Shaping a nanobody against a bacterial autotransporter domain-containing protein

The target is a bacterial protein annotated as containing an autotransporter domain, and this sequence may be just one domain of it: MAKSGQNANSFVGRWSYRSFLNNADLKAEPNDLLFGSGTIHLKEEAQDRMGGTIGGPGWSLDLHGSLAYGSPMEARFQGQGIVSGAEWIYAYVGWLVPVWPNSTNALQTAAMVGSVTRVIAHPSGNGGASPAGVVASFYAVRQS

The binder is a nanobody, which starts as: EVQLVESGGGLVQAGGSLRLSCVASGIKKIGVNMAWYRQPPGNERDWVATIFHDFISYADSVKGRFTVSRDNAKNTLYLQMNSLEPEDTATYYCWDMLRNIWGQGTLVTVSS

The two are predicted to dock like this:
Amino acid sequence: MAKSGQNANSFVGRWSYRSFLNNADLKAEPNDLLFGSGTIHLKEEAQDRMGGTIGGPGWSLDLHGSLAYGSPMEARFQGQGIVSGAEWIYAYVGWLVPVWPNSTNALQTAAMVGSVTRVIAHPSGNGGASPAGVVASFYAVRQS
Amino acid sequence: EVQLVESGGGLVQAGGSLRLSCVASGIKKIGVNMAWYRQPPGNERDWVATIFHDFISYADSVKGRFTVSRDNAKNTLYLQMNSLEPEDTATYYCWDMLRNIWGQGTLVTVSS
Repeated sequence: MAKSGQNANSFVGRWSYRSFLNNADLKAEPNDLLFGSGTIHLKEEAQDRMGGTIGGPGWSLDLHGSLAYGSPMEARFQGQGIVSGAEWIYAYVGWLVPVWPNSTNALQTAAMVGSVTRVIAHPSGNGGASPAGVVASFYAVRQS
Repeated sequence: EVQLVESGGGLVQAGGSLRLSCVASGIKKIGVNMAWYRQPPGNERDWVATIFHDFISYADSVKGRFTVSRDNAKNTLYLQMNSLEPEDTATYYCWDMLRNIWGQGTLVTVSS
């Protein structure tokens, strides 16, 4: 059985999404590091081109991006949308988590890991702004 | 285990105000990614507002009238509801999105 293990179909589907601030202090509460959560829906738009959405209650961004073949495969997306009257732009780069050769693929849930960056500032709920340039790490798990 | 309990609902005349509370127990801090939903009588749950970290988003129907806030010292999420309308009549729920835990709800009735 000579599967490479990854192709464009490996990214297609629905994924749970969580991102966390990159804080090295082990005393930080994990809940305080949560940057965002929601659902990613990815579909193939053309060869090596992906589209879809990422969002949750009260927010949604349209995703557009591309794949780079490799080991592991890489996906790069930009998400854009209007949230509470302001434009949001976030950039994502992610890689599929490799399947270990000694486990059964039927029992392994596919996962994706990577980074998310706030590309432009946007208003926060407390009268300030969420600044551009913040980078967090994300972990996504396939739902379907 | 982690539980969410809503309170502060009741009967109020149109134009009035209420403040709902959602208290988390079984954890040190209320979640940073929380939402308020409401279920009008005989209908499905509708999204009202989301708070995660320093960001808050509101449904169009409540924007400008409702305000979400969090008090970490009291482990509590609040929903301040002003200029209430009969259409706001519903059972209100808080939701911890990370843990997928819902409260049991608090009833708000707005009379004309």

The site spans a short helix around the target's Asn31 and Asp32, strand residues such as Ser37 and Pro57, and nearby loops. Numbering runs sequentially along each chain, without an antibody scheme. Substituted residues always belong to the binder, and their contact partners to the target. Nothing here has been made or tested; structures and binding effects alike are predictions. Each trial is compared with the reference, the best design so far, initially the starting nanobody.

Q: Gly31 in CDR1 has no steady contact, and Leu98 in CDR3 rests against the target's Arg18 and Leu34. With serine in place of Gly31 and phenylalanine in place of Leu98, is the variant a stronger binder than the reference?

A: Yes, it is predicted to be stronger, and it becomes the reference. Ser31 hydrogen-bonds to the target's Asn31, while Phe98 lies against Pro30, Asn31 and Leu34. A polar link and a broad ring may both suit this helix, but their contributions cannot be separated.

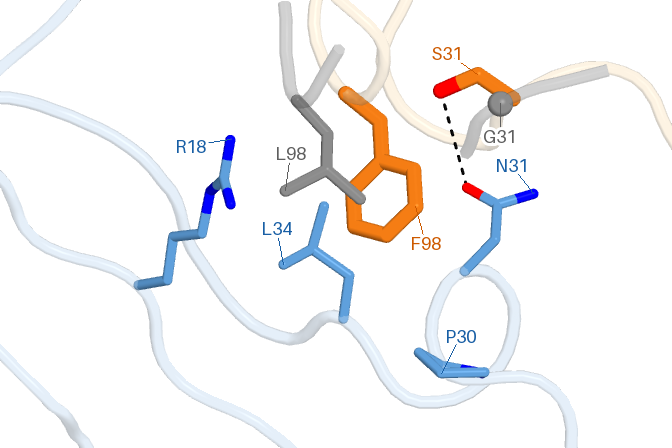
Phenylalanine in place of Leu98 and serine in place of Gly31 near the target's Arg18, Pro30, Asn31 and Leu34, with old side chains gray, new ones orange and target residues blue. Only one of the repeated predictions is pictured each time, with dashes for its possible hydrogen bonds; the discussion ignores those that don't recur across predictions.

Q: Ser31 bonds to the target's Asn31. In CDR2, Thr50 bonds to Pro57's backbone, Phe55 contacts Val83, Ser84 and Trp88, and Ile56 grazes Ser84 and Gly125. Would asparagine in place of Ser31, serine in place of Thr50, arginine in place of Phe55 and leucine in place of Ile56 make a stronger or weaker candidate?

A: Weaker, the prediction suggests. Position 31 keeps its bond and Leu56 remains peripheral, but Ser50 hardly reaches Pro57, and Arg55 moves to Ser124 and Gly125. Losing the threonine's bond and uncovering a hydrophobic patch are plausible costs.

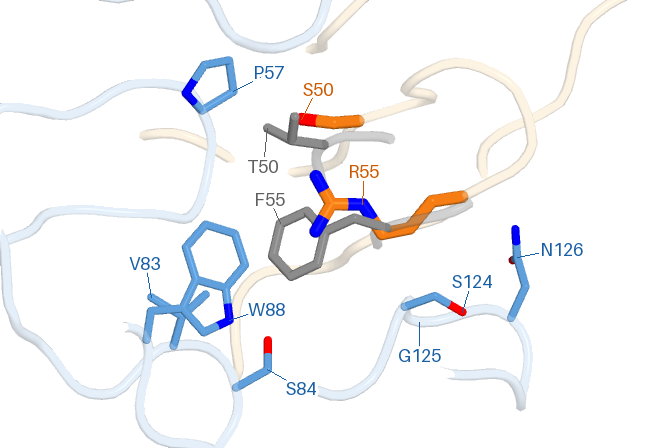
Arginine in place of Phe55 and serine in place of Thr50, near the target's Pro57, Val83, Trp88 and Ser124.

Q: Asp54 in CDR2 bonds backbone to backbone with the target's Gly125 and also hydrogen-bonds to Asn126. If I introduce proline in place of Asp54, does binding go down?

A: Yes, predicted binding drops sharply, and no reliable bound arrangement emerges. Proline has neither a backbone NH nor a polar side chain, so it probably removes bonds and may distort the CDR2 turn.

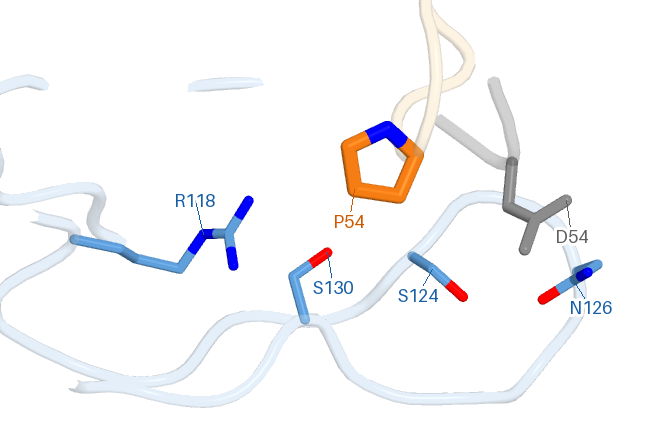
Proline in place of Asp54, laid onto the earlier design's pose, beside the target's Arg118, Ser124, Asn126 and Ser130.

Q: Val32 in CDR1 touches the target's Asn31 and Leu34, its backbone bonding to Asn31. Phe98 covers both, plus Pro30. With threonine in place of Val32 and aspartate in place of Phe98, does the binder hold on any differently?

A: Yes, it is predicted to lose some hold. Thr32 only brushes its partners, Asp98 makes a backbone bond to Arg18, and CDR1 loses bonds to the target's Asn31. Polar groups likely give poor cover for Pro30 and Leu34.

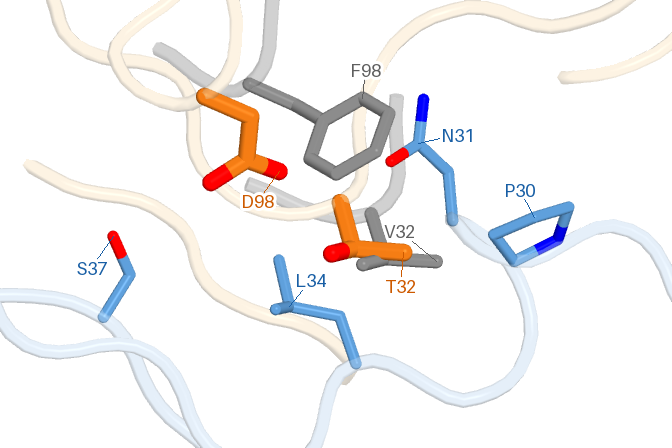
Aspartate in place of Phe98 and threonine in place of Val32, near the target's Pro30, Asn31 and Leu34.

Q: Thr50 hydrogen-bonds to the backbone of the target's Pro57. Is isoleucine in place of Thr50 a help, a hindrance or neither?

A: A hindrance to predicted binding. Ile50 sits against Pro57 and Gly58 but has no hydroxyl to offer, and the binder's Phe52 loses touch with Leu34, Phe35 and Gly36. A well-placed hydroxyl seems worth more here than hydrophobic bulk.

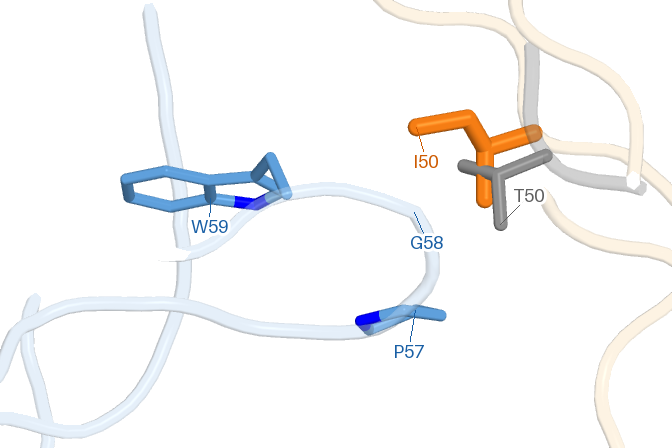
Isoleucine in place of Thr50 beside the target's Pro57, Gly58 and Trp59.

Q: Asn33 in CDR1 only skims the target's Leu34 and Ser37, while Phe98 covers Pro30, Asn31 and Leu34. With glutamine in place of Asn33 and valine in place of Phe98, is the variant stronger than the reference?

A: No, it is computed to be weaker. Gln33 bonds to Ser37, but Val98 misses Pro30, and CDR1 again loses bonds to the target's Asn31. Both replacements for Phe98 coincide with that loss, so the ring may steady this corner, though neither comes alone.

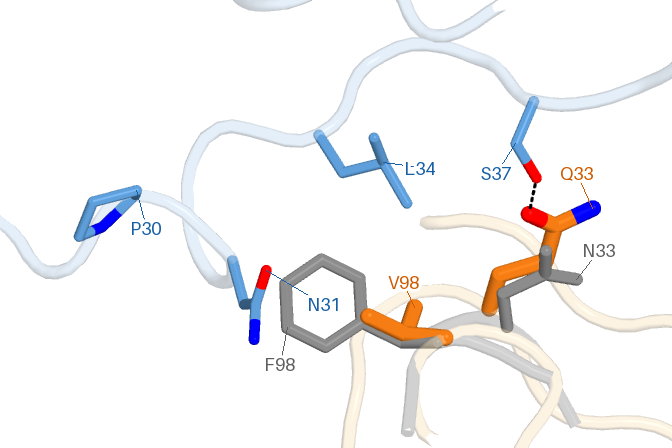
Valine in place of Phe98 and glutamine in place of Asn33, near the target's Pro30, Asn31, Leu34 and Ser37.

Q: Ile30's backbone and Ser31 bond to the target's Asn31, Phe52 lies along Leu34, Phe35 and Gly36, and Asp54 holds Gly125 and Asn126. Would lysine in place of Ile30, glycine in place of Ser31, valine in place of Phe52 and proline in place of Asp54 make a stronger or weaker candidate?

A: Far weaker, it seems, with no trustworthy complex predicted. Pro54 has this effect alone, so little can be learned about the other substitutions.

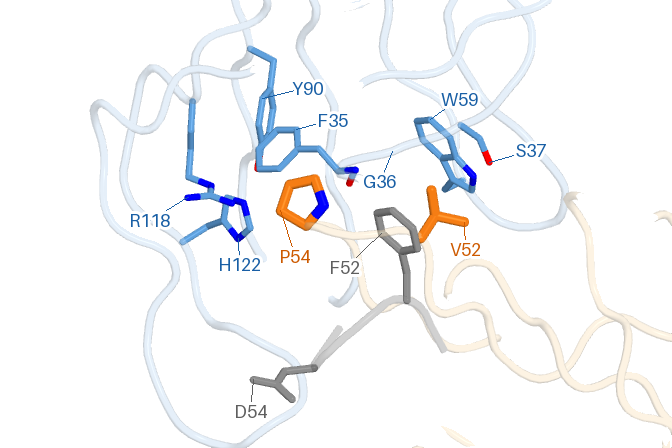
Valine in place of Phe52 and proline in place of Asp54, with the target's Phe35, Gly36, Trp59 and Arg118.

Q: Asn33 skims the target's Leu34 and Ser37, Phe52 lies along Leu34 to Gly36, His53 bonds to Leu34's backbone, and Ser57 bonds to Gly58's backbone and Ser84. If I introduce glutamine in place of Asn33, leucine in place of Phe52, asparagine in place of His53 and alanine in place of Ser57, does binding go down?

A: Yes, it drops in the prediction. Gln33 gains bonds to Ser37, Leu52 shifts to Trp59, Asn53 bonds to Phe35's backbone, and Ala57 merely touches Gly58. Perhaps the loss lies in giving up the ring, or in dropping serine's bonds without adding bulk.

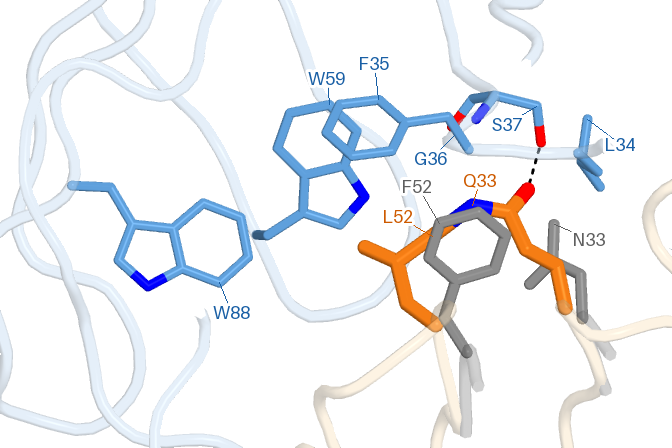
Leucine in place of Phe52 and glutamine in place of Asn33, near the target's Leu34, Gly36, Ser37 and Trp59.

Q: Lys29 in CDR1 forms a salt bridge with the target's Asp32. With glutamine in place of Lys29, does the binder hold on any differently?

A: Yes, its modelled hold loosens. Neutral Gln29 makes only glancing contact with Asn31 and Asp32, suggesting that the acid needs a partner that engages it firmly.

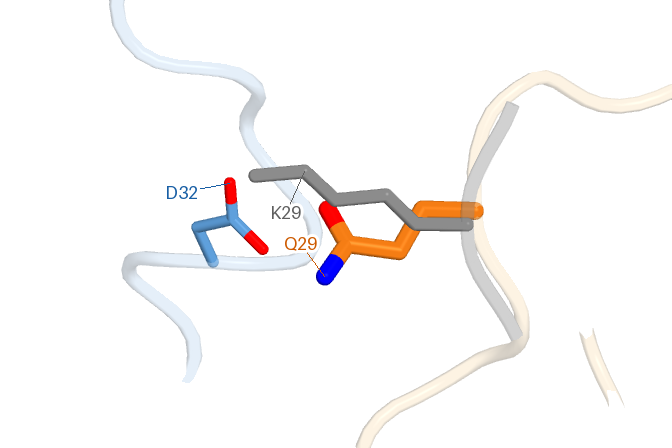
Glutamine in place of Lys29 beside the target's Asp32.

Q: Lys29 pairs with the target's Asp32, and Asp54 bonds to Gly125 and Asn126. What is the verdict on tyrosine in place of Lys29 with glycine in place of Asp54?

A: A major hindrance, by prediction, leaving no dependable binding pose. Both positions are already sensitive alone, so removing both charged side chains plausibly loosens separate anchors.

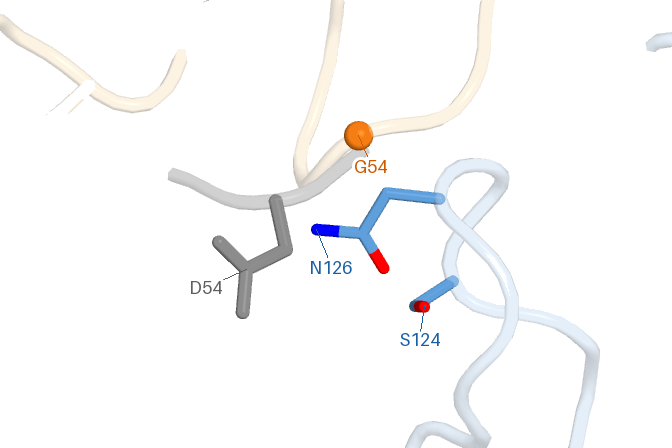
Glycine in place of Asp54 near the target's Ser124 and Asn126.

Q: His53 in CDR2 bonds to the backbone of the target's Leu34. With arginine in place of His53, is the variant stronger than the reference?

A: Yes, it is predicted to be stronger, and it is the new reference. Arg53 keeps that bond, adds one to Asp32's backbone and leans against Leu21. Its length and hydrogen-bond donors probably let it reach more backbone oxygens. The binder's Asn33 also regains its starting bond to Ser37.

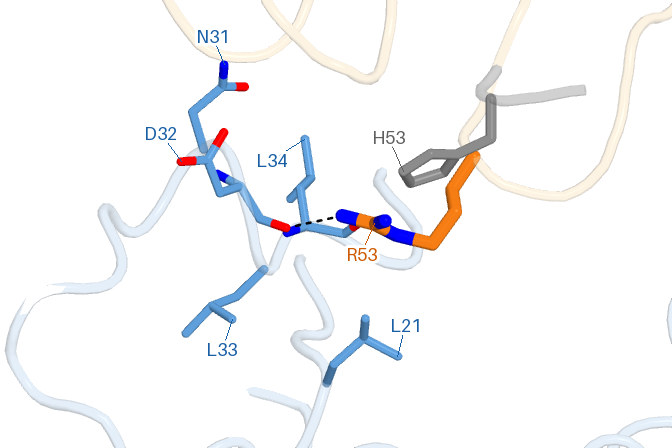
Arginine in place of His53 near the target's Leu21, Asp32 and Leu34.

Q: Lys29 bridges to the target's Asp32, while Asn33 touches Leu34 and bonds to Ser37. Would histidine in place of Lys29 and serine in place of Asn33 make a stronger or weaker candidate?

A: Much weaker, according to the prediction. His29 scarcely reaches Glu29 or Asp32, Ser33 scarcely reaches Leu34 or Ser37, and the binder's Arg53 leaves Leu21. Serine may be too short, but blame cannot be assigned to either substitution alone.

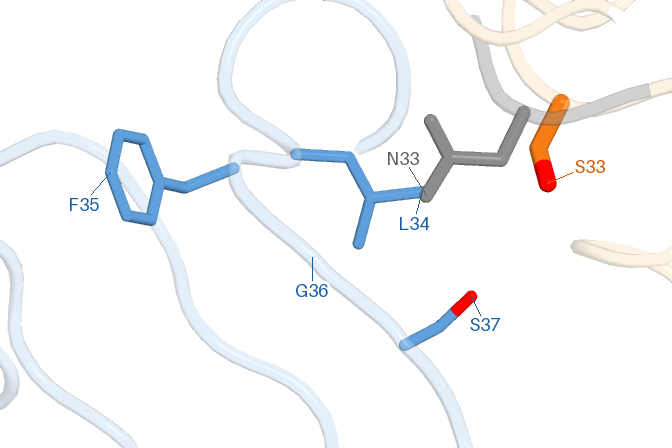
Serine in place of Asn33 near the target's Leu34, Phe35, Gly36 and Ser37.

Q: Lys29 bridges to the target's Asp32, Ser31 bonds to Asn31, Ile56 touches Gly125 and pairs backbones with Ser124, and Ser57 bonds to Gly58 and Ser84. If I introduce histidine in place of Lys29, glycine in place of Ser31, and leucine in place of both Ile56 and Ser57, does binding go down?

A: No, predicted binding goes up, and this becomes the reference. His29 now hydrogen-bonds to Asp32, Gly31 gives up the serine's bond, and Leu56 keeps the backbone pairing while adding Asn126. Leu57 nestles against Gly58, Trp59, Val83 and Trp88. Filling that hydrophobic patch is a plausible gain, although it is never tried alone.

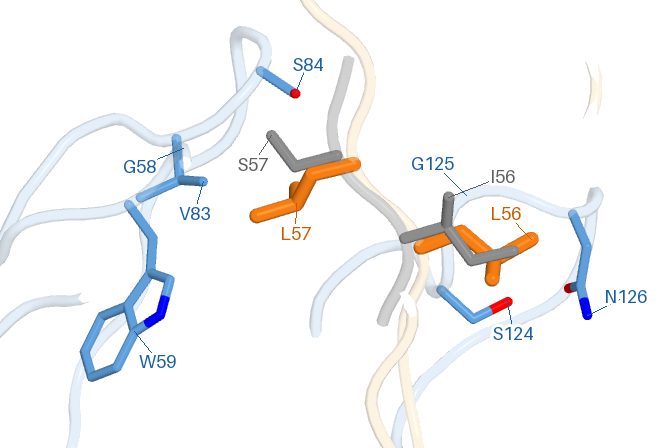
Leucine in place of Ser57 and of Ile56, near the target's Trp59, Val83, Ser124 and Asn126.

Q: Ile30's backbone bonds to the target's Asn31, Arg53 engages Leu21, Asp32 and Leu34, Leu56 lines Ser124 to Asn126, and Trp95 in CDR3 touches Pro57. With asparagine in place of Ile30, glutamine in place of Arg53, lysine in place of Leu56 and leucine in place of Trp95, does the binder hold on any differently?

A: Yes, it is expected to lose much of its hold. Lys56 bonds to Asn126, but Asn30 only grazes Asp32, Gln53 lacks the bond to Asp32's backbone, and Leu95 has no steady contact. The binder's His29 also releases Asp32. Losses at both the helix and Pro57 probably add up.

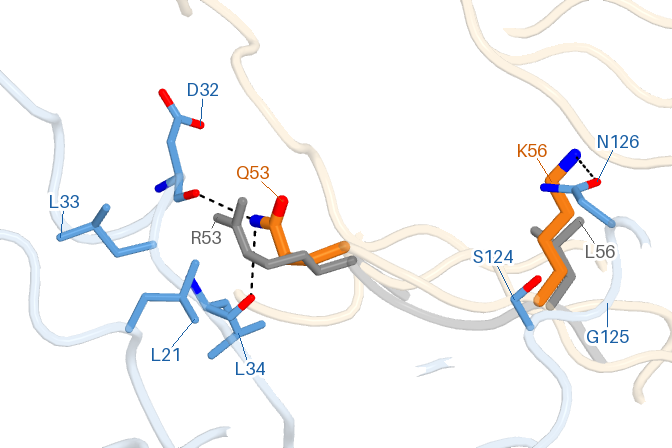
Glutamine in place of Arg53 and lysine in place of Leu56, near the target's Leu21, Asp32, Leu34 and Asn126.

Q: Asn33 touches the target's Leu34 and bonds to Ser37, while Met97 in CDR3 rests on Ser37 and Pro57. Is serine in place of Asn33 with aspartate in place of Met97 a help, a hindrance or neither?

A: A hindrance, as modelled. Ser33 again loses the Ser37 bond. Asp97 makes one but leaves Pro57, and the binder's Thr50 loses its bond there too. A charge is likely a poor replacement for methionine's nonpolar cover.

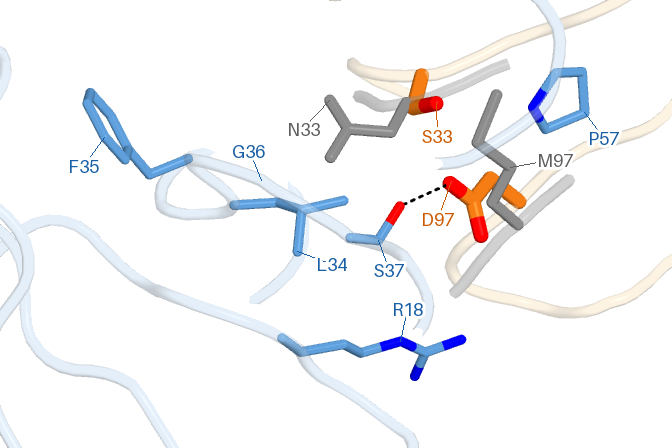
Aspartate in place of Met97 and serine in place of Asn33, near the target's Leu34, Ser37 and Pro57.

The best design overall carries His29, Arg53, Leu56, Leu57 and Phe98, with position 31 back to glycine. It is predicted to bind far better than the start, through a confidently modelled interface: EVQLVESGGGLVQAGGSLRLSCVASGIKHIGVNMAWYRQPPGNERDWVATIFRDFLLYADSVKGRFTVSRDNAKNTLYLQMNSLEPEDTATYYCWDMFRNIWGQGTLVTVSS

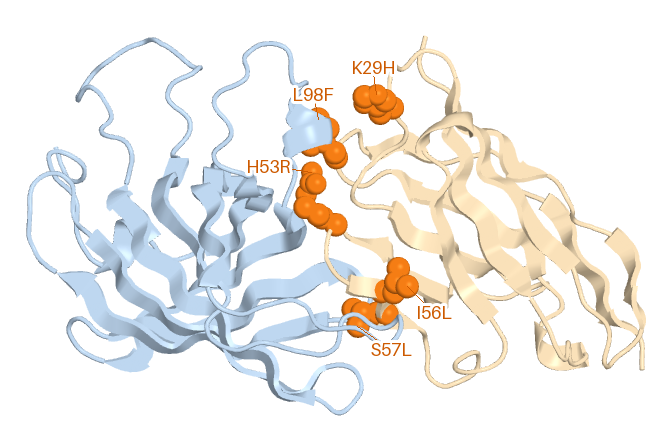
The whole final complex, with the target pale blue, the binder pale orange and side chains that differ from the start as orange spheres.

At the target's helix, the predictions favor a binder with a firm partner for Asp32 at position 29 (lysine or, in some settings, histidine), a long hydrogen-bond donor at 53 and an aromatic ring at 98. Along the strands, they favor Asn33 for the target's Ser37, Phe52 beside Gly36, and Thr50's hydroxyl, Trp95 and Met97 around the target's Pro57. The binder's Phe55 and Leu57 supply hydrophobic cover near the target's Trp88. The binder's Asp54, which finally forms a salt bridge with the target's Arg118, appears especially worth keeping.

The clearest things to avoid, each tried alone, are proline at 54, isoleucine at 50 and glutamine at 29. Combined substitutions also argue, less firmly, against shortening the binder's Asn33 or putting charges at 55, 97 and 98.